# Substitutions in a nanobody modelled against lysozyme

The starting design is a 118-residue nanobody that sits on a mostly helical surface of its target, lysozyme.

Target sequence: MFRASLPGVKLTQGEYDLYMDFTYQFGITNWRSSSMRRNLLNGEYLQACNALPAWRKQAGRDCSLPQNWGPKGCKGVWTRQLERQAKCLAEQG

Starting nanobody: QVQLVESGGGLVQAGGSLRLSCAASGFDVLEYIMAWFRRAPGKEREFVAAIVGIEGRTFYTDSVKGRFTISRDHAKNTVSLQMNSLRPEDTAVYYCATFNVERTSLYWGQGTRVTVSA

Here is the predicted structure of the unmutated complex.
């Protein structure tokens, strides 16, 4: 399913792993509708990296906002997306 | 208002070291990706290093691993790039960057020039 969603797109192993990790967390339906996928299909690999932090919501809450970081909060969703973005950027070198 | 100001660039001989600094304002460096990119003459900007999250996980492009170290100082809200064993191929303008949520893009500083002579 994931590989079939990117016909003709070449990814490094690191890129493949980070986008699969995203898909595991957010689901294949969200992956297929994502601007990360659209940018990759258009050859825009850097723009795909920068699209990752847009996926920062949990249960309708924006996890990039400090009010959502308490004991039952979702800061981890935000932090993991920033880590995926950093790994993605590192793969472009 | 987000602002990034790089400093510490200069001329150095191959094998030498430089330490770049990036003063950040308008956000907390622990809460966003902080990265260094570089642009050599006639080339596109390329990723150099990033530091992310409270635990400070780091990422490096292969050509600088073992030679460059990214770090940050929360008290001063700065990020730094310690560059050791410099090579002429490291000659570039170095930019500090962080993520702009509204534009889905990176904020960039003005850059600081690093020239490594043979």

Numbering is sequential along each chain, not by an antibody scheme. In CDR1, E31 and Y32 cover target W69 and W78, while I33 meets target Q85 and A86. CDR2 lies along the same helix, its R57 forming a salt bridge with target E83. Framework residues F37 and F47 meet target L89, and CDR3 reaches target N50, P53 and Q85 through F99.

All structures and binding effects here are computed, not measured.

## Step 1: I33V

Q: In CDR1, I33 rests against target Q85 and A86. Is the I33V variant predicted to retain less affinity than the starting design?

A: Yes, it retains less, and the start is kept. No reliable bound arrangement emerges. Valine is one carbon smaller and may underfill the space against the helix.

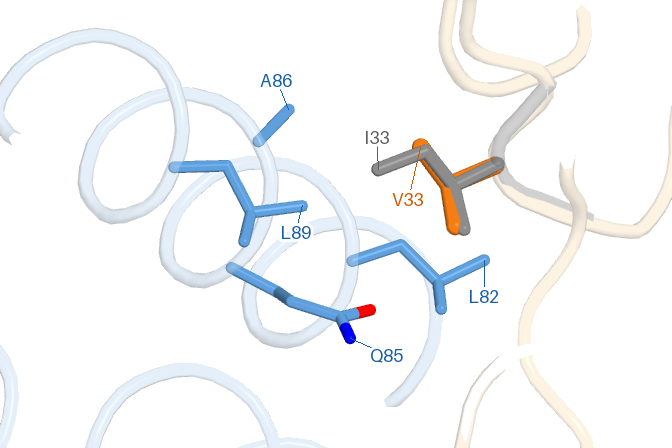
I33V, with the old side chain gray, the new one orange, and target L82, Q85, A86 and L89 blue. Only one of the repeated predictions is pictured each time, with dashes for its possible hydrogen bonds; the discussion ignores those that don't recur across predictions.

## Step 2: V101Y

Q: V101 in CDR3 only grazes target R56 and W78. Does V101Y favour or disfavour predicted binding?

A: It disfavours binding. The nanobody cannot be placed with confidence, perhaps because a tyrosine ring needs more room than this site offers.

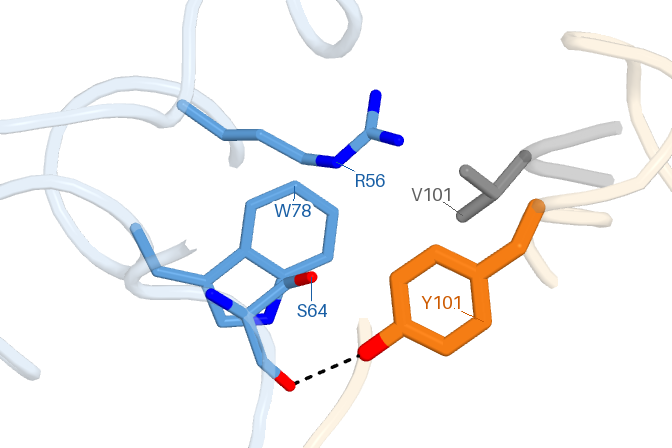
V101Y beside target R56, S64 and W78.

## Step 3: I54V

Q: I54 in CDR2 lightly touches target K75. What consequence does I54V have for modelled binding?

A: Essentially none, so isoleucine stays. Valine brushes the same lysine, suggesting that the missing carbon contributes little in this design.

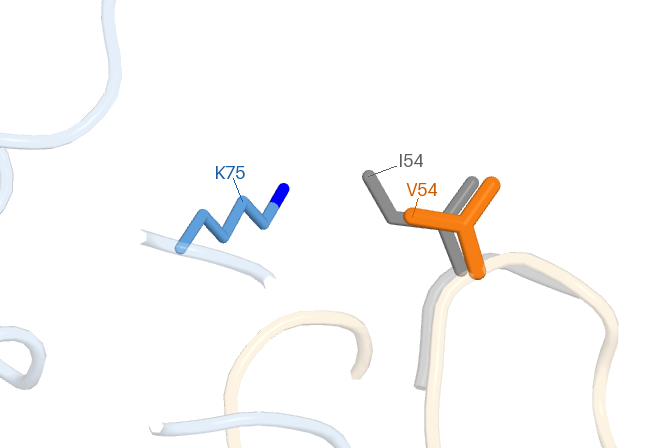
I54V beside target K75.

## Step 4: I33L + F99Q

Q: Binder I33 meets target Q85 and A86, and binder F99 lies against target N50, P53 and Q85. Is I33L + F99Q expected to retain less affinity than the start?

A: No, it holds more, and both substitutions carry forward. L33 adds target L82 to the earlier contacts. Q99 packs against target P53 and L82 and hydrogen-bonds to Q85. Leucine's different branching may fit the helix better, and glutamine offers a polar partner that phenylalanine cannot, but neither can be credited alone.

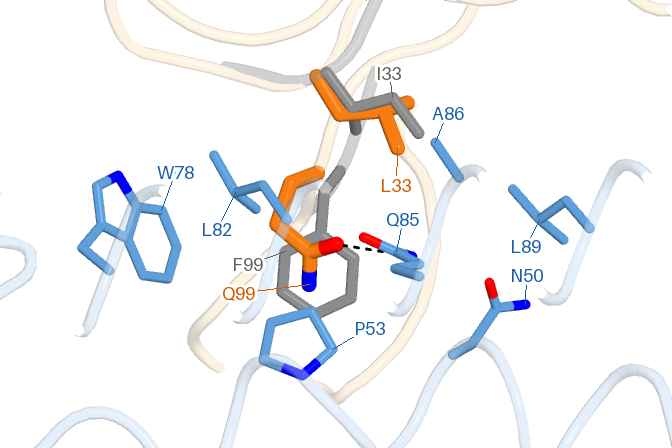
I33L + F99Q among target residues including P53, L82, Q85 and A86.

## Step 5: Y32W + S105Y

Q: Y32 in CDR1 leans on target W78, and S105 in CDR3 just reaches target N50. Does Y32W + S105Y favour or disfavour predicted binding?

A: It disfavours binding and is dropped. W32 only skims target W78, Y105 gains no hold on target N50, and binder E31 leaves target W69. New contacts elsewhere, including a salt bridge from binder E55 to target K75, apparently fail to compensate. The larger tryptophan may unsettle CDR1, though either substitution could be responsible.

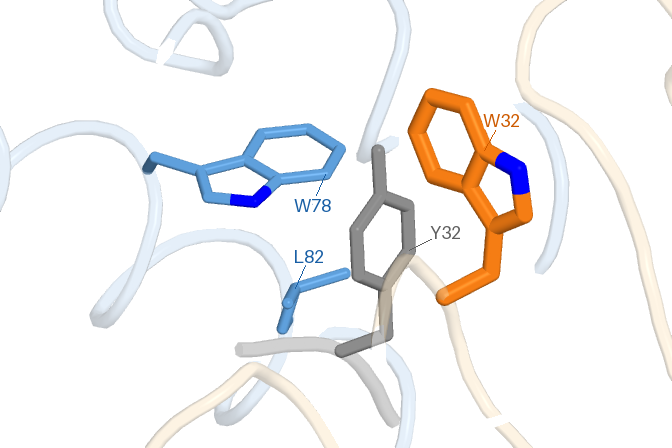
Y32W beside target W78 and L82.

## Step 6: F59M

Q: F59 in CDR2 covers target A86 and K87. What does F59M do to computed binding?

A: Binding becomes weaker, so phenylalanine stays. Methionine keeps both contacts and adds target A90, but binder R57 loses its salt bridge to target E83. A rigid ring may support this patch better than a flexible chain.

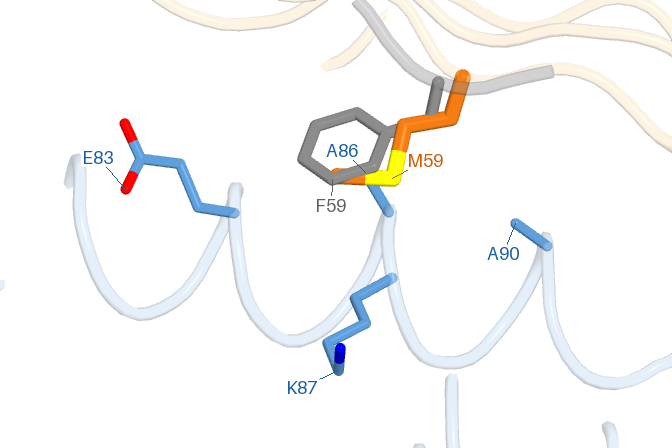
F59M beside target E83, A86, K87 and A90.

## Step 7: V52M

Q: V52 in CDR2 sits against target L82 and E83. Is V52M predicted to retain less affinity than the best design so far?

A: Yes, it retains less and is set aside. Methionine touches the same two residues, so the contacts do not explain the loss.

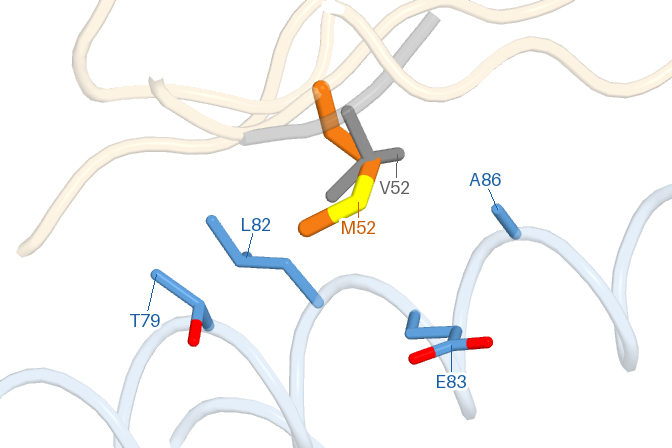
V52M beside target T79, L82, E83 and A86.

## Step 8: E31I

Q: In CDR1, E31 now packs against target W69, forms a salt bridge with K75 and makes a backbone hydrogen bond to W78. Does E31I favour or disfavour modelled binding?

A: It favours binding and carries forward. I31 keeps the hydrogen bond and packs against both target P66 and W69, while binder E55 takes over the pairing with target K75. A hydrophobic side chain probably suits the proline and tryptophan rings better than a carboxylate does.

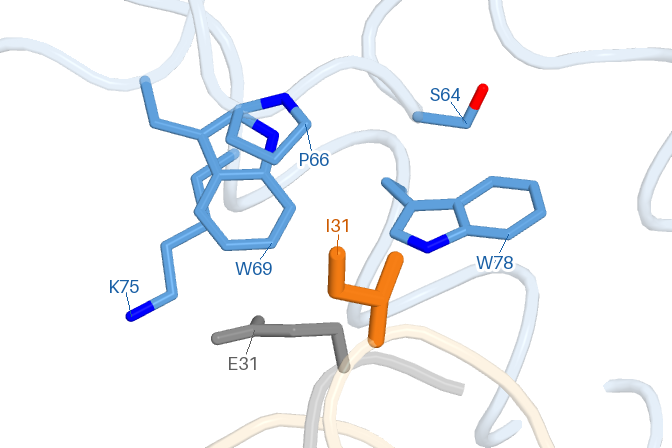
E31I beside target S64, P66, W69, K75 and W78.

## Step 9: G53W

Q: G53 in CDR2 scarcely contacts target L82. What consequence does G53W have for predicted binding?

A: Binding is about unchanged, and glycine stays. The tryptophan finds no lasting partner. Binder I31 and E55 gain packing against target W78 and T79 respectively, while binder I31 and Y32 lose it against target W69 and W78. These shifts may cancel.

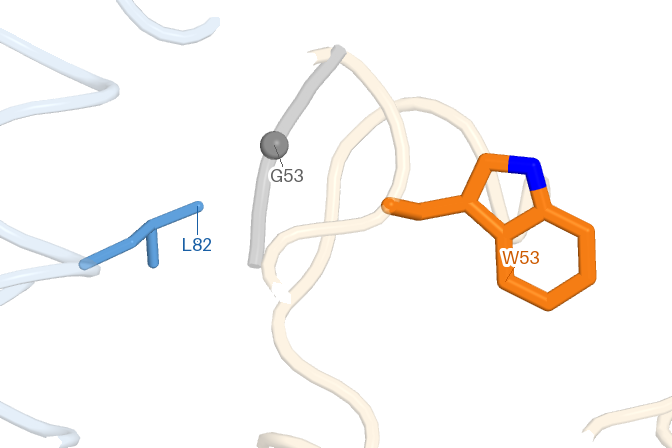
G53W beside target L82.

## Step 10: F59S

Q: Binder F59 now spans target E83, A86 and K87. Is F59S expected to retain less affinity than the best design so far?

A: Yes, it retains less. Serine only grazes target A86 and A90, and binder E55 loses its salt bridge to target K75. With methionine also falling short, the broad aromatic face seems to matter, and it is kept.

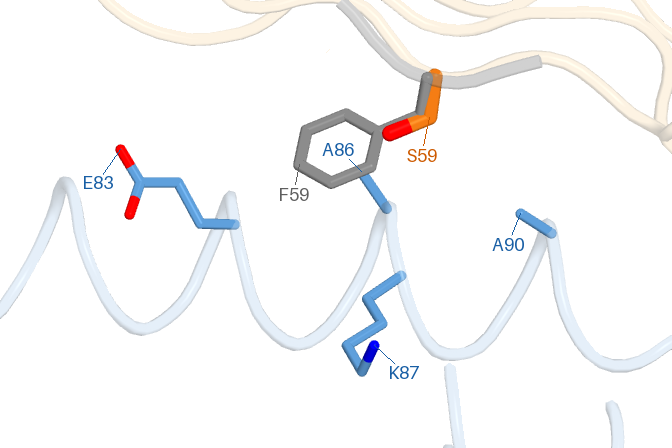
F59S beside target E83, A86, K87 and A90.

## Step 11: E102L

Q: E102 in CDR3 forms a salt bridge with target R56. Does E102L favour or disfavour computed binding?

A: It does neither appreciably, so glutamate stays. Leucine makes no stable target contact. The lost bridge may be worth little, as is common for charge pairs that compete with water.

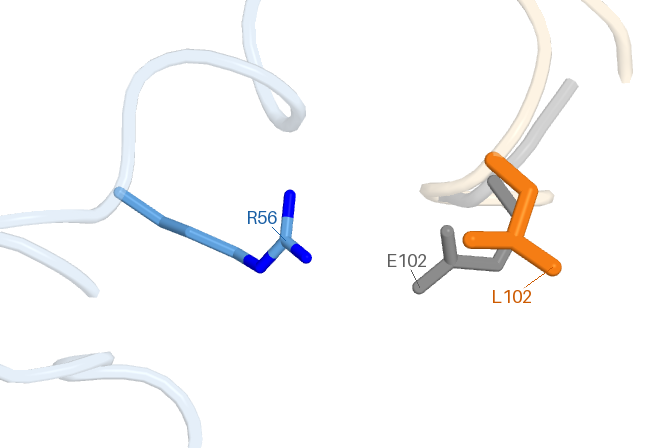
E102L beside target R56.

## Step 12: T104R

Q: T104 in CDR3 rests on target A51. How does T104R affect predicted binding?

A: Binding becomes stronger, and the substitution carries forward. R104 keeps that contact and hydrogen-bonds to target S35, a partner its long polar side chain is probably better able to reach. Binder Q99 regains its hydrogen bond to target Q85, and binder V101 trades target W78 for P53, which may also help.

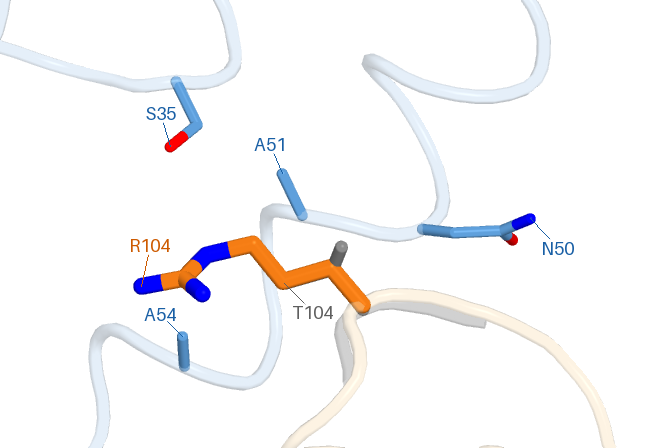
T104R beside target S35, N50, A51 and A54.

## Step 13: V101I + L106R

Q: In CDR3, V101 now nestles against target P53, A54 and R56, and L106 against target N50. Is V101I + L106R predicted to retain less affinity than the best design so far?

A: Yes, far less, and both are dropped. The modelled placement is too uncertain to show contacts. Crowding at binder position 101 would agree with V101Y, but the new charge at 106 could equally be the cause.

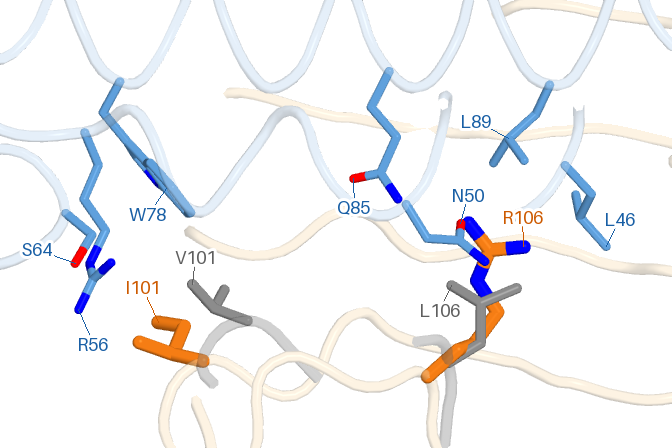
V101I + L106R laid onto the earlier design's pose, near target residues including N50, R56 and W78.

## Step 14: I31E

Q: Binder I31 lies against target P66 and W69, with a backbone hydrogen bond to W78. Does the reversal I31E favour or disfavour modelled binding?

A: It disfavours binding. Glutamate keeps target W69 and the hydrogen bond but loses P66. Despite added CDR3 packing, binder I54 leaves target W69 and K75, and binder E55 loses its salt bridge. Isoleucine, which stays, may help seat CDR2 as well as its own loop.

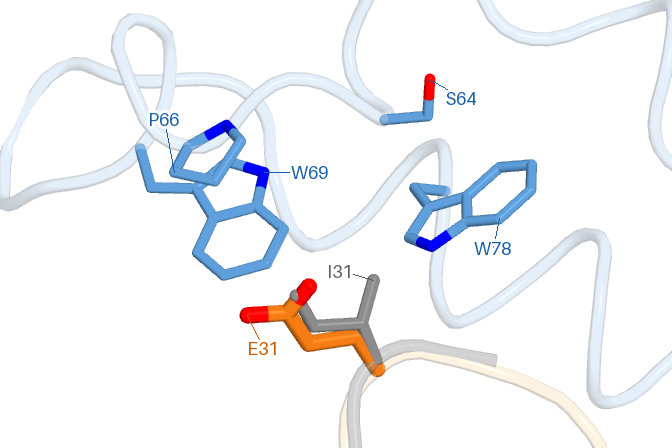
I31E beside target S64, P66, W69 and W78.

## Step 15: I31D

Q: I31D puts a shorter acid where binder I31 meets target P66, W69 and W78. What consequence does it have for predicted binding?

A: Binding becomes weaker, and isoleucine again stays. Aspartate keeps target W69 and the backbone bond and forms a salt bridge with K75, but misses P66. Binder I54 also loses its packing. A charge pair here seems a poor exchange for hydrophobic contact.

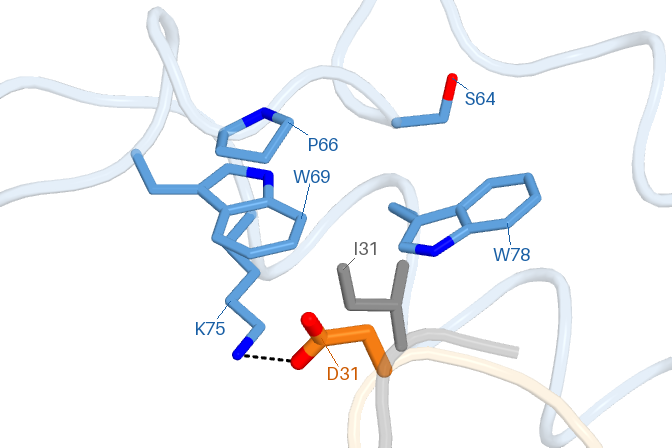
I31D beside target S64, P66, W69, K75 and W78.

## Step 16: L33Y

Q: L33 in CDR1 presses against target Q85, A86 and L89. Is L33Y expected to retain less affinity than the best design so far?

A: Yes, far less, so leucine stays. Tyrosine touches the same residues, but binder I31, Y32 and I54 lose their packing against target P66, W78 and W69 respectively. The bulky ring may wedge the neighbouring loops away.

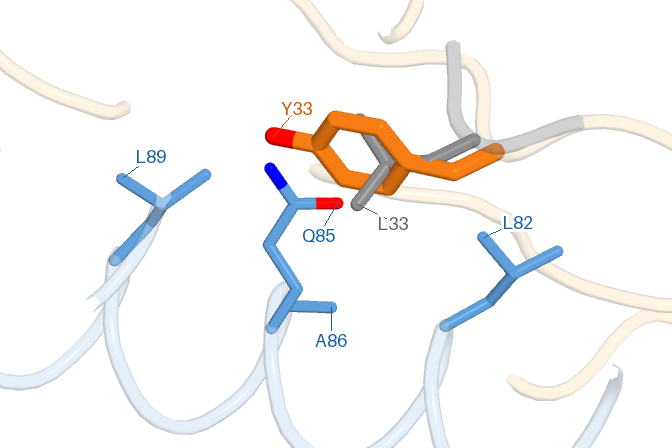
L33Y beside target L82, Q85, A86 and L89.

## The resulting design

The best design overall carries E31I + I33L + F99Q + T104R. It is predicted to bind far better than the start, with a confidently modelled interface.

Final nanobody: QVQLVESGGGLVQAGGSLRLSCAASGFDVLIYLMAWFRRAPGKEREFVAAIVGIEGRTFYTDSVKGRFTISRDHAKNTVSLQMNSLRPEDTAVYYCATQNVERRSLYWGQGTRVTVSA

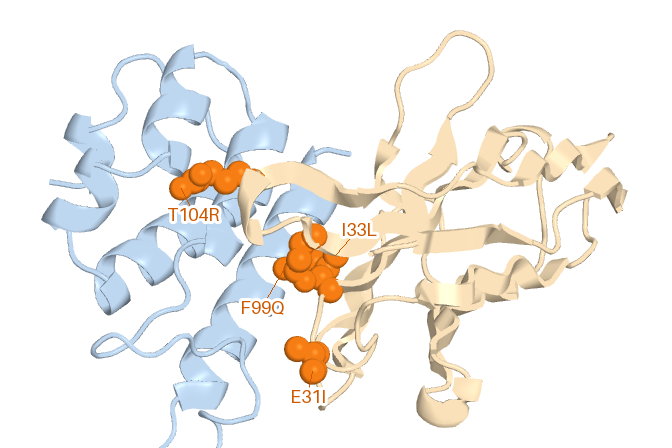
The whole final complex, with lysozyme pale blue, the nanobody pale orange and the side chains that differ from the start as orange spheres.

## What this target wants from a binder

The predictions favour hydrophobic packing along the target helix from L82 to A90, supplied by binder L33, F37, F47, V52 and F59. Position 33 appears to need a medium-sized aliphatic side chain, and 59 an aromatic ring. Nearby, they favour a hydrophobic residue at binder position 31 against target P66 and W69, with binder Y32 on target W78.

In CDR3, they favour a compact V101 and polar side chains that reach partners: R104 to target S35, and Q99, tested only alongside L33, to target Q85. Binder E55 and R57 supply salt bridges to target K75 and E83.

The predictions argue against acids at binder position 31, valine or tyrosine at 33, methionine at 52, methionine or serine at 59, and tyrosine at 101, as well as the pairs Y32W + S105Y and V101I + L106R.